Substitutions in a nanobody directed at a Bilophila YhcH/YjgK/YiaL family protein

The starting design was a 120-residue nanobody, modelled with all three complementarity-determining regions (CDRs) against a loop-rich surface of its target, a YhcH/YjgK/YiaL family protein from Bilophila.

Target sequence: MLVDHIGNWRRYGFGPAWEETMRWLENYAPGGSGSLADLTDGTHPLTDGFVSVATLTSRPLSGSLYECHKRFCDVQMVVEGQEWLFNAATTGLSLDGPFDDQRDVGFFQPAPAEVSRVTLSPGTFALLFPWDAHLPAIAVDGVPAPLRKCVGKIPFESLRLS

Starting nanobody: EVQLVESGGGLVQPGGSLTLSCAASGFTFSKYAFAWYRQAPGKKRELVAGISAGGNAYYDDSVKGRFTISRDNAKNSVYLQMNSLRAEDTAVYYCARLSDFNNFLDVDVWGQGTLVTVSS

In silico complex, binder last:
Amino acid sequence: MLVDHIGNWRRYGFGPAWEETMRWLENYAPGGSGSLADLTDGTHPLTDGFVSVATLTSRPLSGSLYECHKRFCDVQMVVEGQEWLFNAATTGLSLDGPFDDQRDVGFFQPAPAEVSRVTLSPGTFALLFPWDAHLPAIAVDGVPAPLRKCVGKIPFESLRLS
Amino acid sequence: EVQLVESGGGLVQPGGSLTLSCAASGFTFSKYAFAWYRQAPGKKRELVAGISAGGNAYYDDSVKGRFTISRDNAKNSVYLQMNSLRAEDTAVYYCARLSDFNNFLDVDVWGQGTLVTVSS
Repeated sequence: MLVDHIGNWRRYGFGPAWEETMRWLENYAPGGSGSLADLTDGTHPLTDGFVSVATLTSRPLSGSLYECHKRFCDVQMVVEGQEWLFNAATTGLSLDGPFDDQRDVGFFQPAPAEVSRVTLSPGTFALLFPWDAHLPAIAVDGVPAPLRKCVGKIPFESLRLS
Repeated sequence: EVQLVESGGGLVQPGGSLTLSCAASGFTFSKYAFAWYRQAPGKKRELVAGISAGGNAYYDDSVKGRFTISRDNAKNSVYLQMNSLRAEDTAVYYCARLSDFNNFLDVDVWGQGTLVTVSS
């Protein structure tokens, strides 16, 4: 998992799909040129991926299952509110039912307590690779609250990691 | 087409038991998580219980120890066993297919509902 300030995204030379996604997201971060009032919920297509925008209520940690993706990496970015994001390596985790290739998602059997936690608020992003099992949108301090977020979907095979 | 059809609702006395069933069709049942919601008159629809594709159950605190959610992949069905029923359990109960188990507010398919009335 890679966590950084949105203003630092240019430090990472991950290629054209990454660049297009981060330029799109940067417009809706603090100090960006985009208007949150004009940002619509739903899917916003990009050349090789997309950005999903959602308004939701943060959820309790209890009863949540870690998830992963195989084809896409996530860029998780909050535009209003805040969330806890939990991360664990997929190594040693067991799937809870079959991986869904159409939705590009798998869930894991309940695991031990969180391995790492970050707070996402406007101005911070988390990049999640296929080996990053994660629990997004968790209520900060166990207090459910309004949350609006973007999830950028970047093809893993498009990332230049070396 | 994707359908969820609830059954088993009815009138029951306080302290009684009732089993709700939800028959699913039009999709690969074993890939999905499901939930039961309820809506009492004048209240918001609320989560009662959820079950993951792998059979892991979640319960709202108000029903823990009294209600049991289960699934039968061979019958494409979800069940809610309700024991020790109280007047406060009176509601329309809805079966729901979840887009993912961790997003109970993102229901992608609703059933039509079945009425449970707990009254003497």

Residues are numbered sequentially along each chain, not by an antibody scheme. In CDR1, Tyr32 lay against target Arg103. In CDR2, Ser52, Asn56 and the backbone of Gly54 hydrogen-bonded to target Asp96. CDR3 residues 99 to 102 ran from target Arg103 and Phe107 across to Arg59, Ser64 and Leu65. All structures and changes in binding were computed, not measured. Each mutant was built on the best design so far, the incumbent, and compared with it.

The Asp100Pro/Phe101Tyr mutant was predicted to bind far less avidly than the starting design. Binder Asp100 had rested on target Phe107, and Phe101 on target Leu65, but the mutant could not be placed reliably. Proline may have distorted CDR3, or the added hydroxyl may have suited a hydrophobic contact poorly.

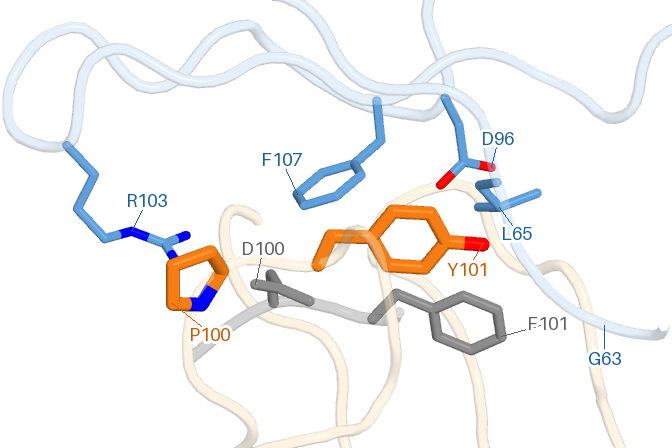
Asp100Pro/Phe101Tyr is overlaid on the earlier pose, with old side chains gray, new ones orange, and target residues including Leu65 and Phe107 blue. Only one of the repeated predictions is pictured each time, with dashes for its possible hydrogen bonds; the description keeps to bonds found in a majority of the models.

When Asp100Ser/Asn102Ser was introduced, predicted binding was weakened. Binder Asn102 had fitted against target Arg59, Ser64 and Leu65, hydrogen-bonding to Arg59 and the Leu65 backbone. Shortening two CDR3 side chains may have cost packing, although no dependable pose emerged to show it.

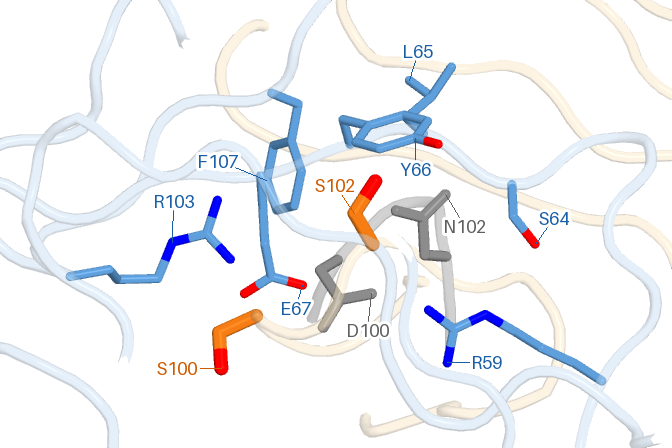
Asp100Ser/Asn102Ser is shown with target Arg59, Ser64, Leu65, Glu67 and Phe107.

Carrying Asn56Ile/Asp100Ser, the binder formed a stronger modelled interaction and became the incumbent. Position 56 gave up its hydrogen bond to target Asp96 but kept its contact with Pro110 and reached Leu65, both natural partners for isoleucine. Ser100 only grazed target Phe107, yet it removed a negative charge near target Glu67. Binder Lys31 also gained a salt bridge to target Asp100. Better hydrophobic packing, reduced repulsion or both could explain the gain.

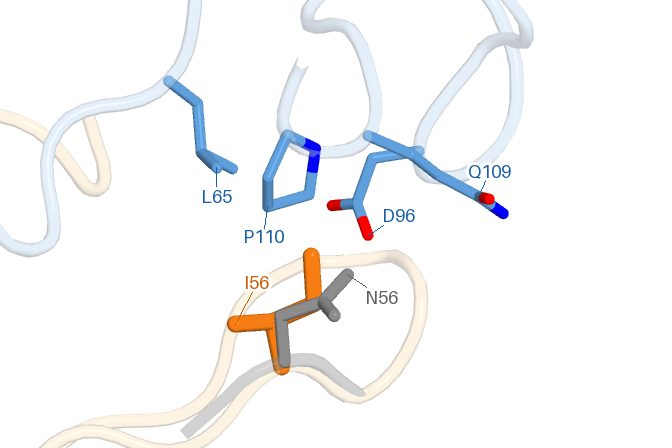
Asn56Ile is shown with target Leu65, Asp96 and Pro110.

Against this incumbent, the computed outcome for Gly54Ala was strongly negative. The glycine backbone had hydrogen-bonded to target Asp96, and adding one methyl group left no convincing pose. The CDR2 turn probably lacked room for a side chain or required backbone angles that favor glycine.

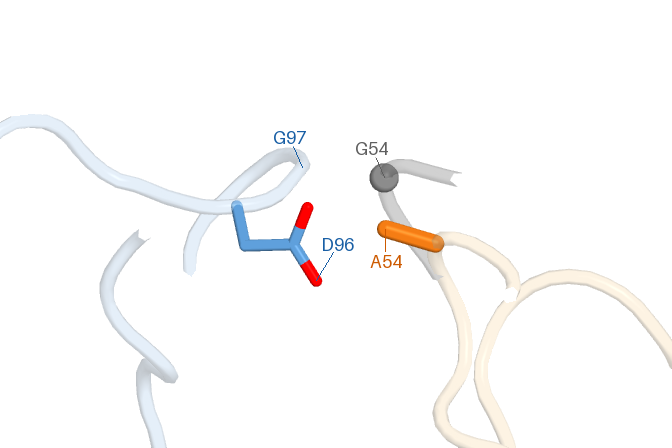
Gly54Ala is shown beside target Asp96 and Gly97.

With Asn102Ser alone included, the binder was expected to underperform the incumbent. Serine hydrogen-bonded to target Arg59, Ser64, Leu65 and Glu67, but of asparagine's packing partners it retained only Leu65. Binder Phe104 gained contact with target Gly63, while Ile56 lost target Leu65. The new polar contacts apparently did not repay the lost packing.

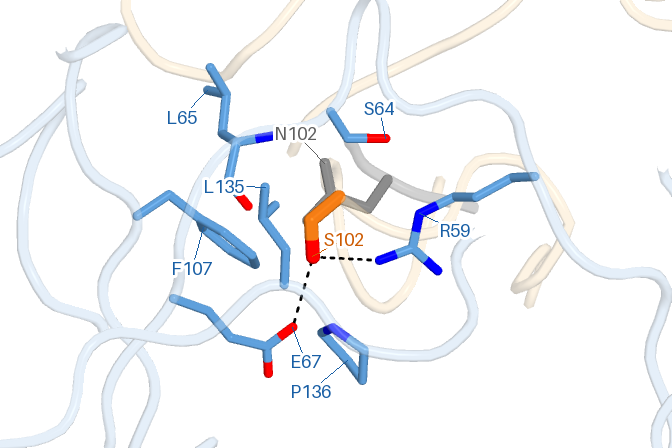
Asn102Ser is shown among target Arg59, Ser64, Leu65 and Glu67.

The predicted effect of Gly54Lys was highly unfavorable. Lysine might seem a good partner for target Asp96, which the glycine backbone had bonded, but no reliable complex was obtained. As with alanine, the loss of glycine itself was the likely difficulty.

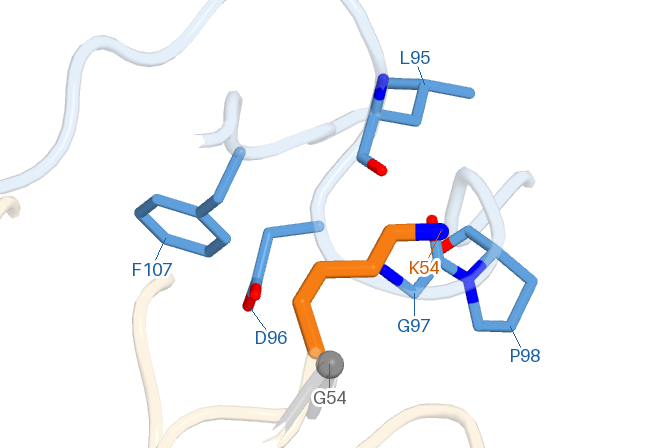
Gly54Lys is overlaid on the earlier pose near target Leu95, Asp96 and Gly97.

The Ala53Phe mutant was predicted to bind much less avidly than the incumbent, in which the Ala53 backbone also hydrogen-bonded to target Asp96. Its placement was uncertain, but a bulky ring could plausibly have kept CDR2 from approaching that aspartate.

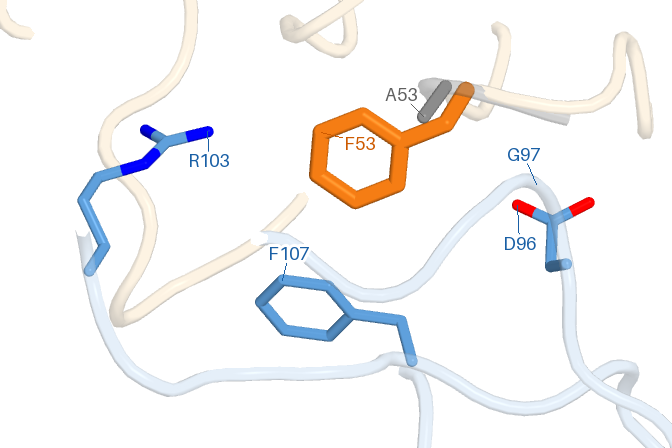
Ala53Phe is shown with target Asp96, Gly97, Arg103 and Phe107.

When Ser30Val/Gly54Asn was introduced, modelled binding was greatly weakened, and no trustworthy pose remained. Ser30 in CDR1 had only brushed target Pro98, whereas Gly54 had bonded to target Asp96. The earlier glycine substitutions made position 54 the likelier cause, without clearing the valine.

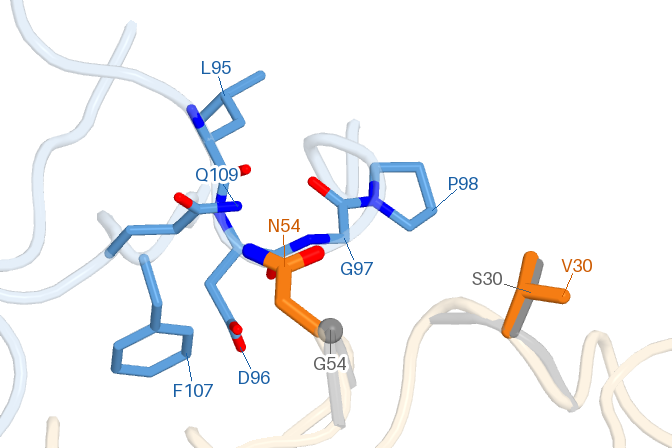
Ser30Val/Gly54Asn is overlaid on the earlier pose near target Asp96, Gly97 and Pro98.

Carrying Tyr32Arg/Ile56Leu, the binder formed a far weaker predicted interaction, with no well-defined arrangement. Arginine put a positive charge where tyrosine had lain against target Arg103, inviting repulsion. Leucine changed the branching of the side chain that met target Leu65 and Pro110. Either could have contributed.

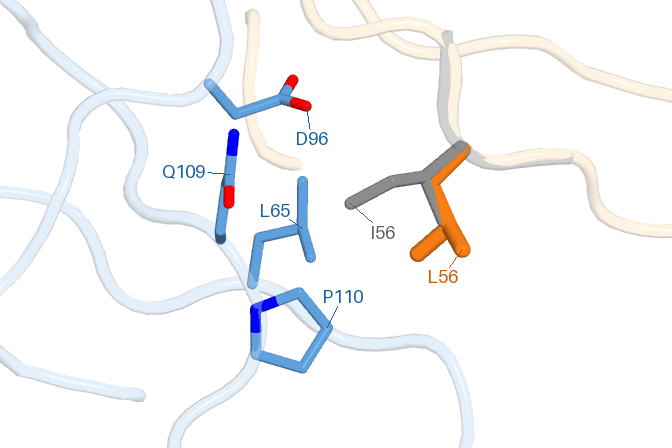
Ile56Leu is overlaid on the earlier pose near target Leu65 and Pro110.

The computed outcome for Gly54Lys/Ser99Trp was strongly negative. The original residues had made backbone hydrogen bonds to target Asp96 and Arg103, respectively, and the mutant could not be positioned with confidence. Because Gly54Lys had been very damaging alone, little could be inferred about tryptophan.

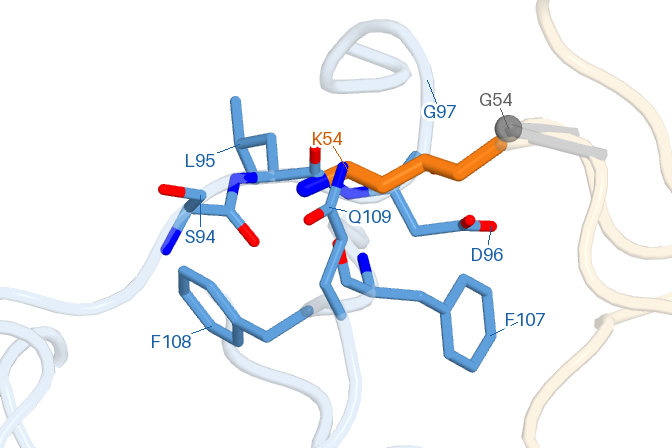
Gly54Lys is overlaid on the earlier pose near target Asp96, Phe107 and Gln109.

With Ser52Asn/Ala53His included, the binder was expected to fall far short of the incumbent. Both positions had hydrogen-bonded to target Asp96. The larger replacements could also donate hydrogen bonds but may have crowded this site; the model was too uncertain to tell.

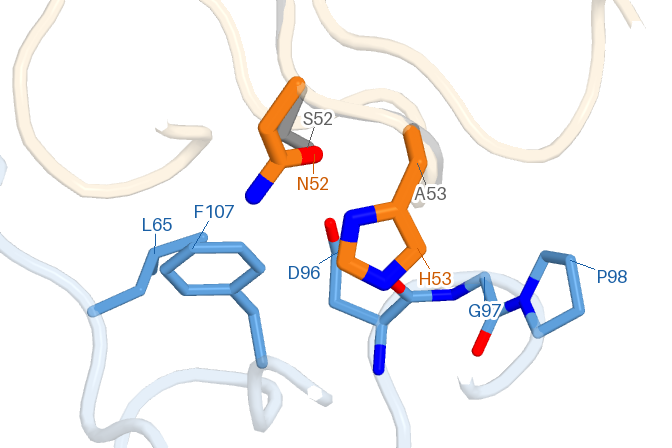
Ser52Asn/Ala53His is overlaid on the earlier pose near target Leu65, Asp96 and Phe107.

The predicted effect of Ser99Pro was highly favorable, and this mutant became the incumbent. Proline preserved the backbone hydrogen bond to target Arg103, while binder Asn102 lost its backbone bond to target Arg59, so the contacts did not explain the gain. Proline restricts backbone rotation and may have held CDR3 in a shape suited to binding.

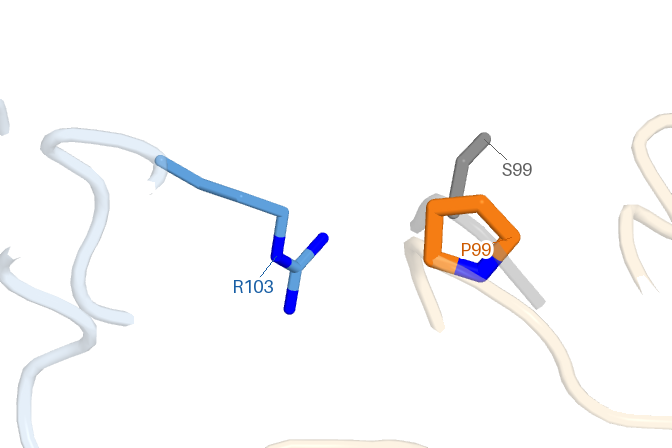
Ser99Pro is shown beside target Arg103.

The Ile56Val/Pro99Gln mutant was predicted to bind far less avidly than the new incumbent. The shorter valine still touched target Pro110 but no longer reached Leu65. Glutamine kept the backbone bond to target Arg103, but binder Ser100 lost contact with target Phe107. Reduced packing and a looser CDR3 were both plausible causes.

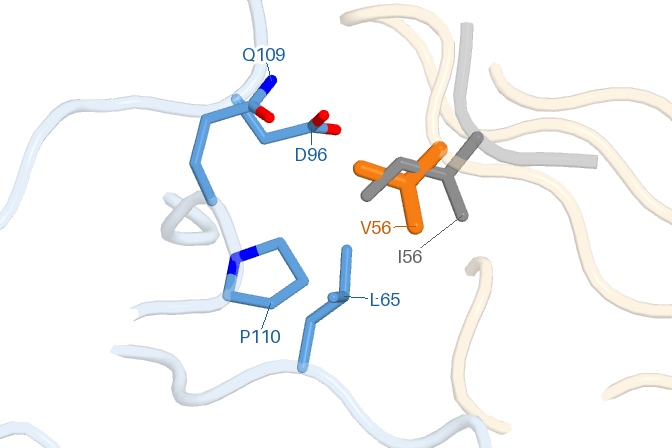
Ile56Val is shown with target Leu65 and Pro110.

When Asn102His was introduced, computed binding was sharply weakened. Histidine contacted and hydrogen-bonded to target Arg59 and Glu67 and still touched Ser64, but it lost both the packing against Leu65 and the bond to that residue's backbone. As with serine, new hydrogen bonds seemed a poor exchange for the fit of asparagine.

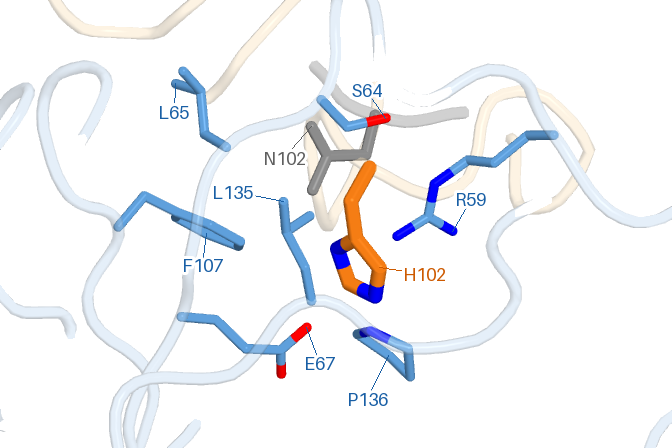
Asn102His is shown among target Arg59, Ser64, Leu65 and Glu67.

Carrying Pro99Tyr/Asn102Ser, the binder formed a much weaker modelled interaction, and its pose shifted. Tyrosine kept the backbone bond to target Arg103 and added packing there. Serine hydrogen-bonded to target Arg59 and Leu65 but lacked asparagine's close fit against Ser64 and Leu65. The serine had been unfavorable before, and removing proline may have compounded the loss.

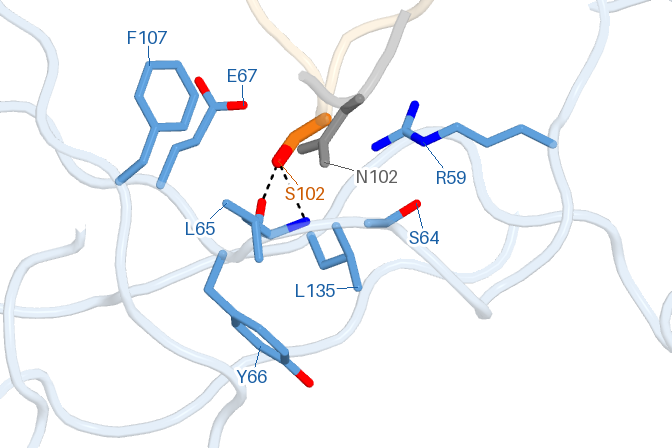
Asn102Ser is shown with target Arg59, Ser64, Leu65 and Tyr66.

The computed outcome for Lys31Ser/Leu105Asn was positive, and both substitutions were kept. In CDR1, serine replaced the salt bridge to target Asp100 with a hydrogen bond, retaining the packing there and the backbone bond to target Arg103. Position 105 in CDR3 made no persistent target contact before or after. A short serine may cost less to immobilize than a lysine, or Asn105 may have acted indirectly; the two were not tested separately.

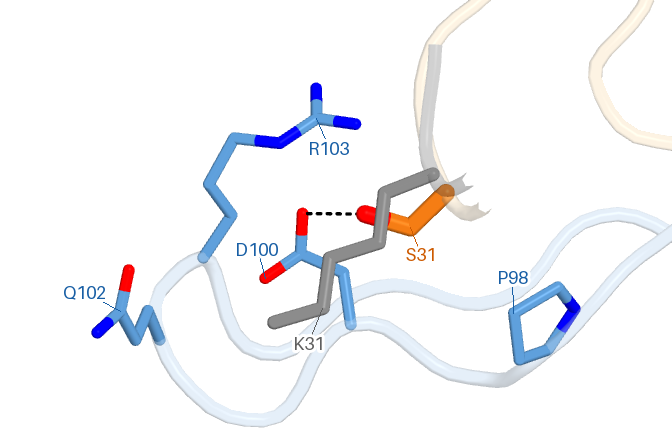
Lys31Ser is shown with target Pro98, Asp100, Gln102 and Arg103.

The best design overall therefore carried Lys31Ser/Asn56Ile/Ser99Pro/Asp100Ser/Leu105Asn. It was predicted to bind far better than the starting design, and its interface was modelled with confidence.

Final nanobody: EVQLVESGGGLVQPGGSLTLSCAASGFTFSSYAFAWYRQAPGKKRELVAGISAGGIAYYDDSVKGRFTISRDNAKNSVYLQMNSLRAEDTAVYYCARLPSFNNFNDVDVWGQGTLVTVSS

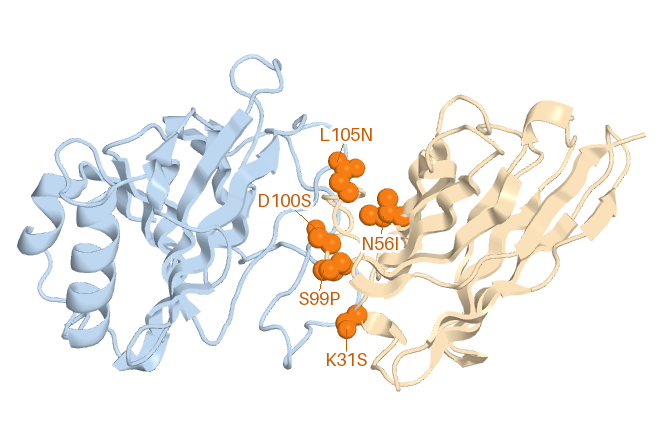
The final complex is shown with the target pale blue, the binder pale orange, and side chains that differ from the start as orange spheres.

For this target, the predictions favored a compact CDR2, with Ser52 and the backbones of Ala53 and Gly54 gathered around target Asp96. Beside them, hydrophobic Ile56 spanned target Leu65 and Pro110. In CDR3 they favored rigid Pro99 at target Arg103, a small uncharged Ser100 at target Phe107, aromatic Phe101 at target Leu65, and Asn102, which combined close packing with a bond to the Leu65 backbone. In CDR1, polar Ser31 met target Asp100 and aromatic Tyr32 met target Arg103. The preferences at binder positions 53, 54, 99 and 102 were the best supported, since the others rested on paired substitutions.

The predictions argued against enlarging binder residues 52 to 54, replacing Pro99, or trading the fit of Asn102 for extra hydrogen bonds. More tentatively, they also disfavored placing like charges beside target Glu67 or Arg103.